The target is a thioesterase domain-containing protein from Bacteria candidate phyla, possibly a single domain of it. The binder is a nanobody, and its site spans several strands and the neighbouring loops and helices.

Target sequence: MGEPALLHLKVRHYEVDSYGHVNHANYAHYFETARIEALEAVGLSLAEMQRQGYLIFAADLSIKYRSPAGVGETLEIITYIRDIRGARSLWVQEIREAGSRRVVATAEVTGAFMTETGRPVRAPQTFIEKLSALCVADAAAPGASHEPEIGGWRRWCLCRGRGLSGALRRMVA

Starting nanobody: QVQLQESGGGLVQAGGSLRLSCAASGSISSNNSMGWYRQAPGKQREFVAISQRGAPVYAGSVKGRFTISRDNAKNTVYLQMNSLEPEDTAVYYCNVLKRPRDYWGQGTQVTVSA

This is the structural model for those sequences.
């Protein structure tokens, strides 16, 4: 069973707009940095993956903005993987103010593994094993079915290494 | 569930040192992030330091003076606080993140006199 990764950062003055609130685009930067740091913490830095001939890209990013953050606030970014299948990894992230725990923003991100030539590729089993340290099952997904779309999807997250080729056809295009 | 017990707080003169301990019991592992937060009178609780996978992280105000360490065999996290200043006076809280919940200790008072 994996556990979430945490990243702490302090909002800087150049990251806010004229209202004193973090610019919407900078939340994407915070979420990305948190994923990169989480990967590094489990031994899969972007450089290490590239050395082995693999790249990872964000194929989809969905951000929900819950409350604004301002200059000088310390943010805590929680990052975990909900599922890994074939070339895809499904990341769940939350930003909150570190002391009060006020939720600032949430994100769902689809990562896609590729070769250096840009072809989608299944994550190697060694990557899956390291990424399992970040795999955490959610209790419930709002407005979505919890039924596995592809035979036991949620139950085998920690053992995932075989991929879901039929379900991934459109994702890799 | 998780229970946290802090210890090691007290009164110290500026420039002095203290070592805080937080022992965790219950269902946690070395993969759970454990850390320290503090709340001075009349102020919002703030981040101090966290032990996680990879390198520890510190708030800017304590970096270089405080060191967090962890004994995974005892599920215990420590905060070595050196070069203490009166501004470090606060109740220090231990926290562990185990989704979906944060677990907090009761806090230990640190008072730094001029």
């Amino acid at each position: 069973m994996g556990e979430p990764a945490l990243l702490h950062l302090k909002v800087r003055h150049y990251e806010v707009d004229s209202y004193g609130h973090v610019n919407h685009a900078n939340y994407a930067h915070y979420f990305e940095t948190a994923r990169i740091e989480a990967l590094e913490a489990v031994g899969l830095s972007l450089a290490e993956m590239q050395r082995q001939g693999y790249l990872i890209f964000a194929a989809d990013l969905s951000i929900k903005y819950r409350s604004p953050a301002g200059v000088g606030e310390t943010l805590e970014i929680i990052t975990y993987i909900r599922d890994i299948r074939g070339a895809r990894s499904l990341w769940v992230q939350e930003i909150r103010e570190a002391g009060s725990r006020r939720v600032v923003a949430t994100a769902e991100v689809t990562g896609a593994f590729m070769t250096e030539t840009g072809r989608p590729v299944r994550a190697p089993q060694t990557f899956i094993e390291k990424l399992s340290a970040l795999c955490v099952a959610d209790a419930a997904a709002p407005g979505a079915s919890h039924e596995p779309e592809i035979g036991g999807w949620r139950r085998w997250c920690l053992c995932r290494g075989r991929g879901l080729s039929g379900a991934l056809r459109r994702m890799v295009a | 569930q998780v229970q946290l017990q802090e210890s090691g707080g007290g009164l110290v003169q500026a420039g002095g040192s203290l070592r805080l301990s937080c022992a965790a019991s219950g269902s946690i592992s070395s993969n759970n992030s454990m850390g320290w937060y503090r709340q001075a009178p009349g102020k919002q609780r703030e981040f101090v330091a966290i032990s996680q996978r990879g390198a520890p992280v510190y708030a800017g105000s304590v970096k270089g003076r405080f060191t967090i360490s962890r004994d995974n065999a005892k599920n215990t996290v420590y905060l070595q606080m050196n070069s203490l200043e009166p501004e470090d006076t606060a109740v220090y809280y231990c926290n562990v993140l185990k989704r979906p919940r944060d677990y907090w200790g009761q806090g230990t008072q640190v008072t730094v006199s001029a």

The target's strands present Leu6, His8, Ile78, Tyr80 and Arg96, with Glu3 and Pro4 on one loop and Arg101 on another. Numbering is sequential along each chain and follows no antibody scheme. All structures are computed, and every effect on binding is judged from a prediction model's rating of the interface, not measured. Mutations are always in the nanobody, and each variant is built on and compared with the baseline, the best design so far.

Problem. What happens on mutating glutamine 52 to histidine in CDR2?

Solution. Computed binding goes down sharply, and the starting design stays. Gln52 only grazes the target's Leu6, which does little to explain such a loss, and the variant cannot be placed reliably on the target.

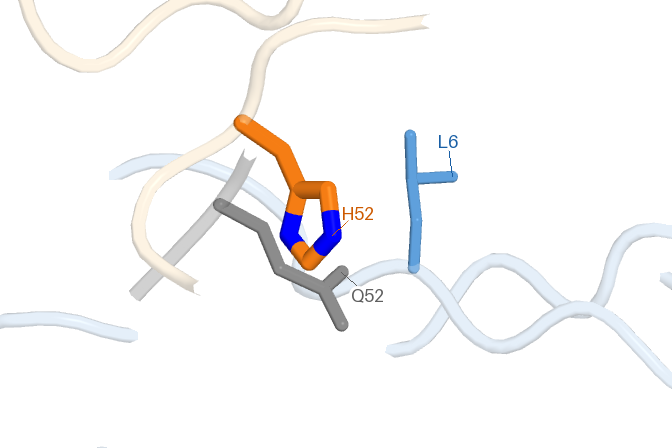
Glutamine 52 to histidine beside the target's Leu6, with the old side chain gray, the new one orange and the target's residues blue. Throughout, dashed lines are the polar contacts of just the one model drawn; the description keeps to bonds found in a majority of the models.

Problem. How does a variant fare with asparagine 32 to arginine in CDR1 and arginine 53 to tyrosine in CDR2?

Solution. It scores far below the baseline and is dropped. Asn32 hydrogen-bonds to the target's Glu3, and Arg53 to that residue's backbone. The new contacts are uncertain, and this variant alone cannot show which mutation is responsible.

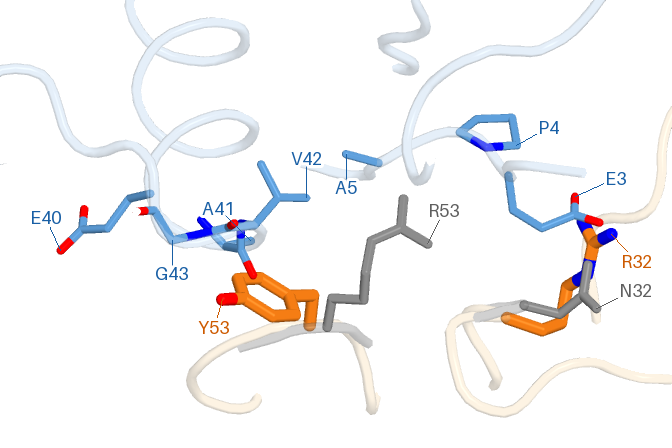
Asparagine 32 to arginine and arginine 53 to tyrosine, laid onto the earlier pose near the target's Glu3, Pro4 and Ala41.

Problem. What does asparagine 32 to aspartate do?

Solution. It is predicted to impair binding severely and is not kept. No dependable pose emerges. Aspartate has nearly the shape of asparagine but is negative, so repulsion probably replaces the hydrogen bond to the target's Glu3.

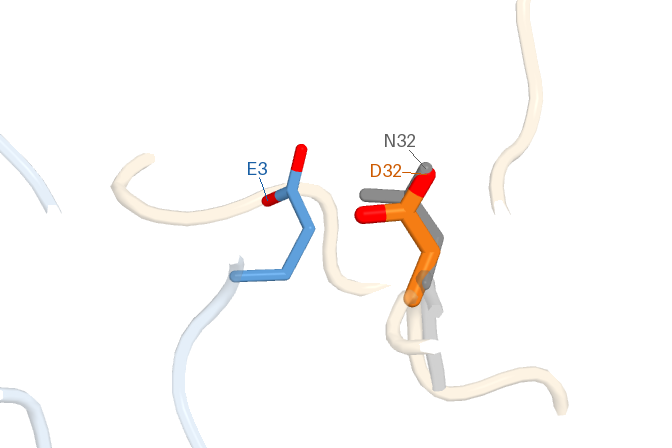
Asparagine 32 to aspartate, laid onto the earlier pose beside the target's Glu3.

Problem. What about asparagine 32 to arginine alone?

Solution. This variant outperforms the baseline in silico and replaces it. Arg32 still lies against the target's Glu3, but the hydrogen bond becomes a salt bridge, a likely source of the gain. Elsewhere, Gln52 settles against the target's Leu6, while Asn31 and Leu97 ease away from its Glu3 and Pro4, respectively. The result also implicates Tyr53 in the earlier double mutation's loss.

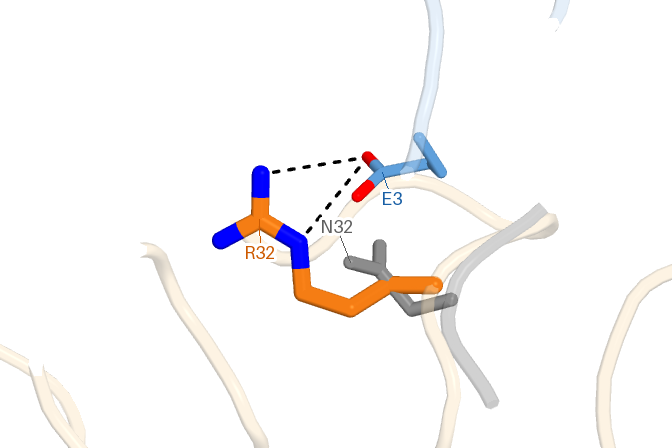
Asparagine 32 to arginine beside the target's Glu3.

Problem. With Arg32 in place, how does glutamine 52 to histidine fare?

Solution. It again scores far below the baseline and is discarded. Here Gln52 rests on the target's Leu6 and hydrogen-bonds to its backbone. A shorter, stiffer histidine may be unable to make that bond, though there is no trustworthy pose to confirm this.

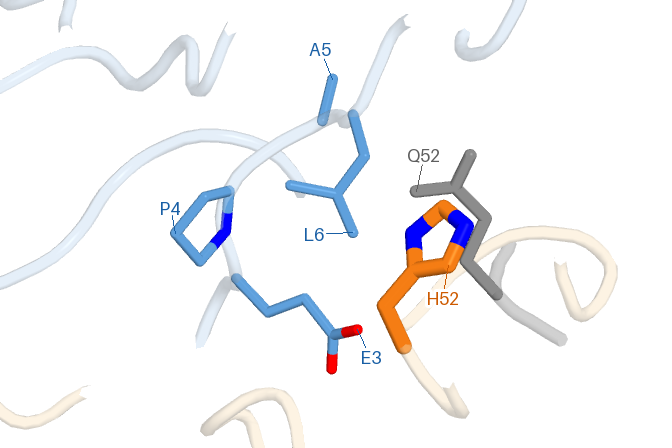
Glutamine 52 to histidine near the target's Glu3, Pro4, Ala5 and Leu6.

Problem. What follows from arginine 32 to glutamate plus serine 33 to threonine, both in CDR1?

Solution. Computed binding falls steeply, so the baseline stands. Arg32 pairs with the target's Glu3 and Ser33 sits against its Leu6, whereas the variant has no clear placement. Repulsion between Glu32 and Glu3 would fit the aspartate result, but threonine's extra methyl group may also contribute.

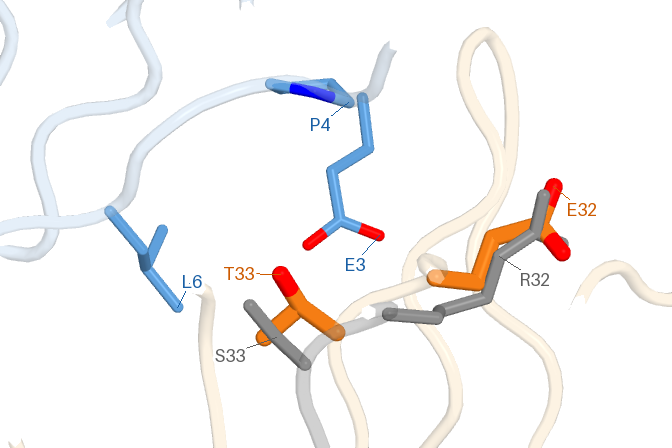
Arginine 32 to glutamate and serine 33 to threonine near the target's Glu3, Pro4 and Leu6.

Problem. How does serine 33 to glycine fare together with aspartate 102 to lysine in CDR3?

Solution. The pair underperforms badly in silico and is set aside. Asp102 forms salt bridges with the target's Arg96 and Arg101, which lysine would be expected to repel. Glycine also removes the side chain touching the target's Leu6. The pose is uncertain, and the effects cannot be separated.

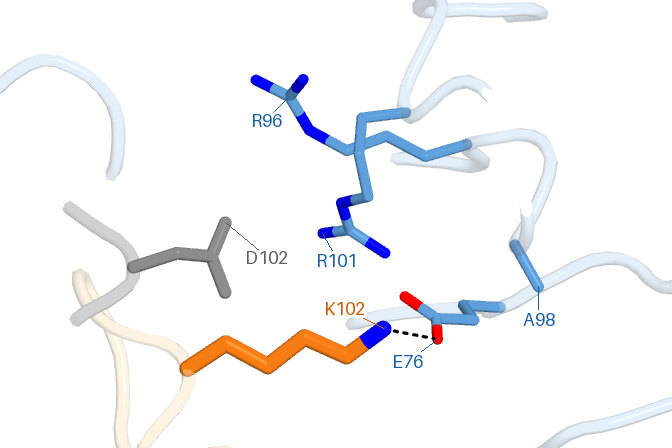
Aspartate 102 to lysine near the target's Glu76, Arg96 and Arg101.

Problem. What results from isoleucine 50 to leucine in CDR2 with aspartate 102 to leucine?

Solution. The variant scores far below the baseline, which is retained. Ile50 lies against the target's Leu6 and His8, and different branching could disturb that fit. Leu102 has no charge to offer the target's arginines. With no reliable complex, either explanation remains possible.

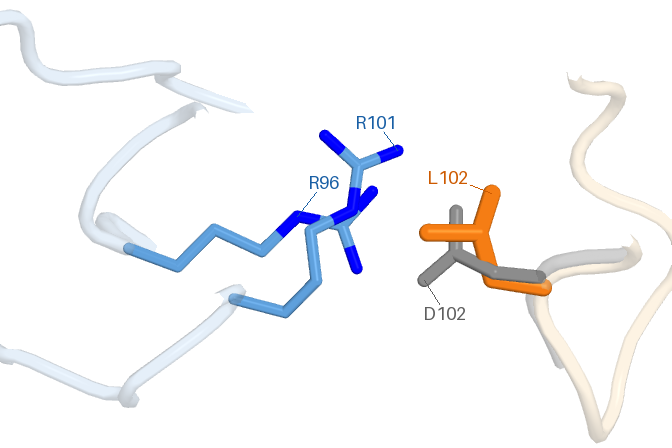
Aspartate 102 to leucine, laid onto the earlier pose beside the target's Arg96 and Arg101.

Problem. What is the effect of aspartate 102 to tyrosine alone?

Solution. Computed binding drops heavily, and Asp102 stays. The variant finds no convincing pose, and this time the loss belongs to one position. Lysine, leucine and tyrosine all lack aspartate's negative charge, suggesting that the salt bridges to the target's Arg96 and Arg101 anchor the interface.

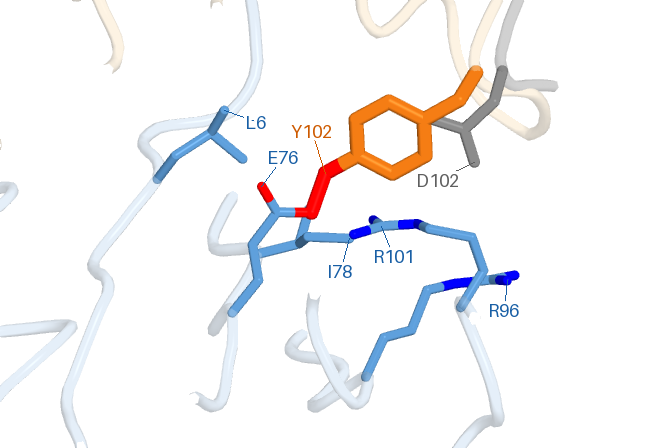
Aspartate 102 to tyrosine near the target's Ile78, Arg96 and Arg101.

Problem. How does arginine 32 to threonine fare alongside leucine 97 to phenylalanine in CDR3?

Solution. Together they are predicted to improve binding, and both enter the baseline. Leu97 leaned on the target's Ile78, while the larger Phe97 also reaches its Pro4, Leu6 and Arg96. Thr32 trades the salt bridge with the target's Glu3 for a hydrogen bond, and the nanobody's Lys98 now pairs with that glutamate. Gln44 gains a hydrogen bond to the target's Glu97. Fuller coverage of a largely hydrophobic patch is a plausible cause, but neither mutation is tested alone.

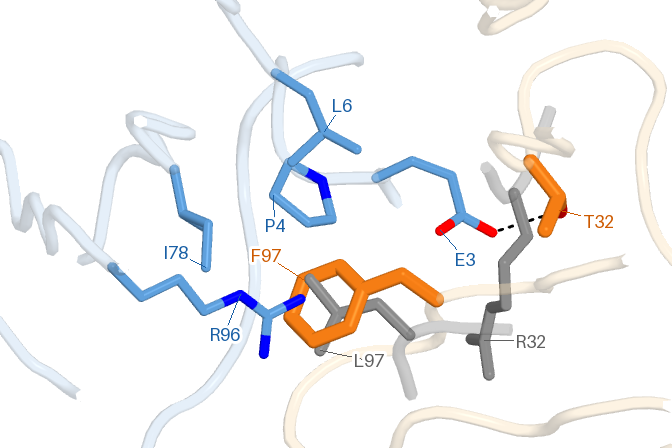
Leucine 97 to phenylalanine and arginine 32 to threonine among the target's Glu3, Pro4, Leu6, Ile78 and Arg96.

Problem. What happens with serine 29 to lysine in CDR1 plus glutamine 52 to phenylalanine?

Solution. The variant underperforms by a wide margin in silico and is dropped. Its placement is unresolved. Ser29 only brushes the target's Glu3, whereas Gln52 donates a hydrogen bond to the backbone of its Leu6, which a phenylalanine side chain cannot do. That fits the histidine results, although Lys29 may share the blame.

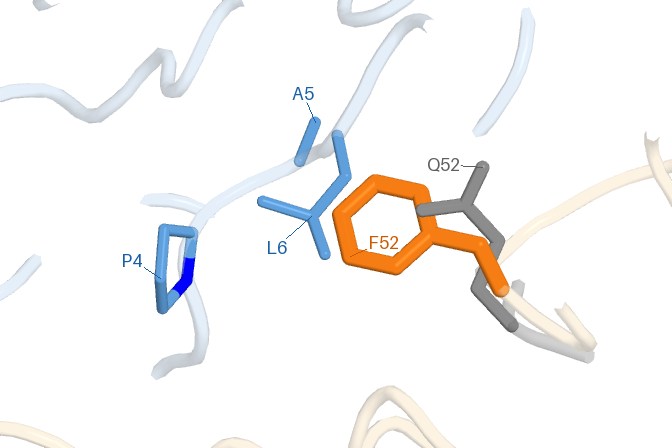
Glutamine 52 to phenylalanine, laid onto the earlier pose near the target's Pro4, Ala5 and Leu6.

Problem. What does phenylalanine 97 to histidine do?

Solution. It is predicted to impair binding greatly, so Phe97 remains. Histidine keeps a ring but is smaller and more polar, probably a poor match for the target's Pro4, Leu6 and Ile78. Its own contacts cannot be modelled with confidence.

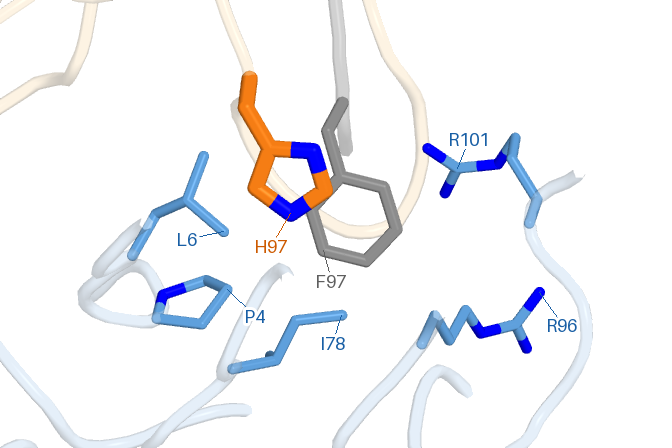
Phenylalanine 97 to histidine among the target's Pro4, Leu6, Ile78 and Arg96.

Problem. How does asparagine 31 to valine in CDR1 fare with arginine 53 to leucine?

Solution. The pair scores far below the baseline and is not carried forward. Position 31 only skims the target's Glu3 either way. In this baseline, Arg53 rests on the target's Ala41 and hydrogen-bonds to the backbone of its Ala133, while Leu53 merely grazes Glu3 and Pro4. Thr32 loses its bond to Glu3 and shifts onto Pro4 and Leu6, Gln44 loses its bond to Glu97, and the nanobody's Val57 replaces Phe47 against His8. Losing the hold on the helices may let the whole interface slip.

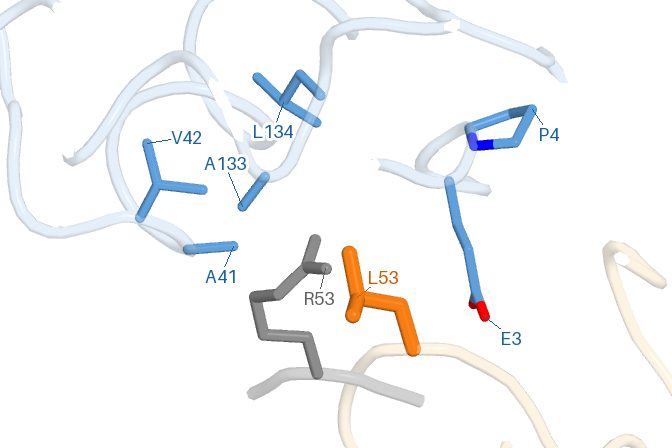
Arginine 53 to leucine near the target's Glu3, Pro4, Ala41 and Ala133.

Problem. What is the effect of serine 33 to aspartate?

Solution. Computed binding goes down markedly, and serine stays. Ser33 sits against the target's Leu6, where burying a larger, charged group would probably be costly. The variant yields no credible pose.

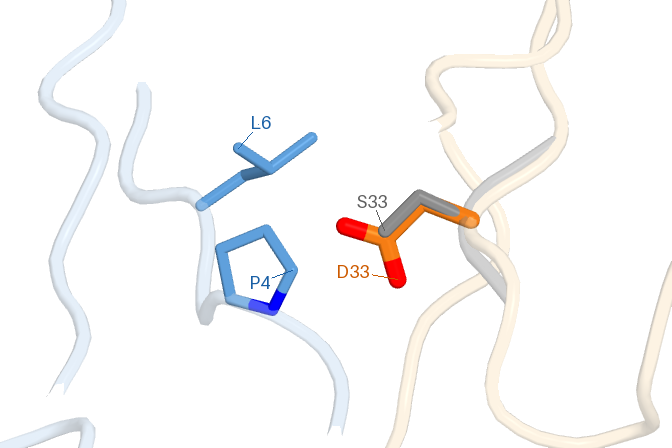
Serine 33 to aspartate, laid onto the earlier pose beside the target's Pro4 and Leu6.

Problem. What follows from arginine 53 to phenylalanine with arginine 99 to asparagine in CDR3?

Solution. Computed binding goes up, and both mutations are kept. Phe53 gives up the backbone bond to the target's Ala133 but nestles among its Ala5, Ala41 and Leu134. Asn99 still touches the target's Tyr80, without arginine's hydrogen bond to it, contact with Pro4 or salt bridge to Asp138. Gln52 lies less closely on the target's Leu6 but adds a hydrogen bond to the backbone of its Pro4.

The ring's hydrophobic fit may drive the gain, though the mutations are not separated. Leucine may be too small for that spot and tyrosine's hydroxyl unwelcome, but both were tried in other backgrounds.

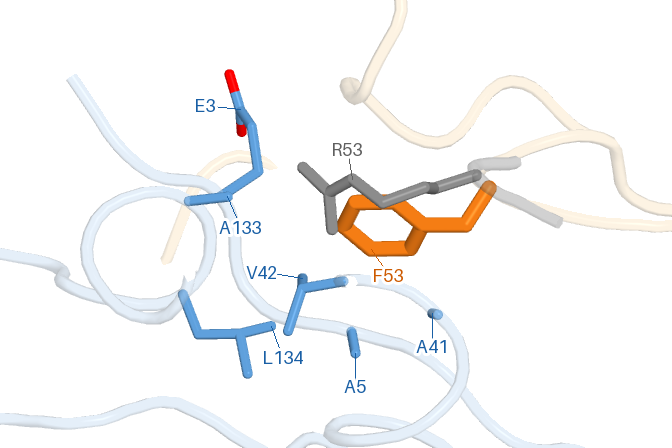
Arginine 53 to phenylalanine among the target's Ala5, Ala41, Ala133 and Leu134.

This last variant is the best overall. It carries asparagine 32 to threonine, arginine 53 to phenylalanine, leucine 97 to phenylalanine and arginine 99 to asparagine, and it far outperforms the starting design in silico, with a confidently predicted interface.

Final nanobody: QVQLQESGGGLVQAGGSLRLSCAASGSISSNTSMGWYRQAPGKQREFVAISQFGAPVYAGSVKGRFTISRDNAKNTVYLQMNSLEPEDTAVYYCNVFKNPRDYWGQGTQVTVSA

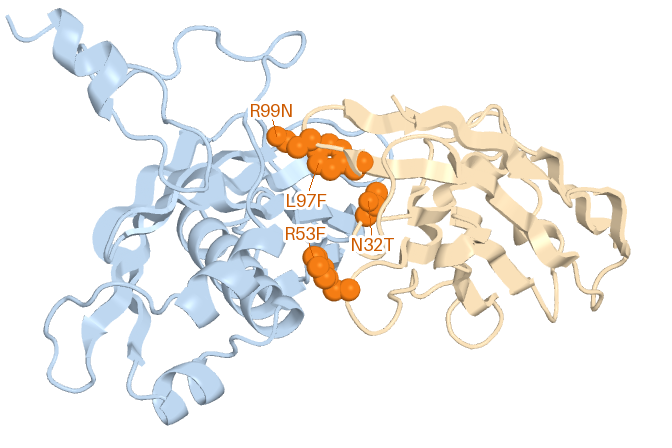
The final complex, with the target pale blue, the nanobody pale orange and the side chains that differ from the start as orange spheres.

For this target, the predictions favor hydrophobic rings surrounded by well-matched polar contacts. Phe97 covers the target's Pro4, Leu6 and Ile78, and Phe53 meets its Ala5, Ala41 and Leu134, although each arrived with a second mutation. Asp102 supplies negative charge for the target's Arg96 and Arg101, Gln52 bonds to its backbone, and a small, neutral Ser33 fits against its Leu6. Position 32 suits a hydrogen-bond donor or positive side chain facing the target's Glu3. The framework's Tyr37, Gln44, Arg45, Phe47 and Trp104 also line the interface but are untested.

The predictions argue against acidic residues at nanobody positions 32 and 33, histidine at 97, rings at 52, and losing the negative charge at 102.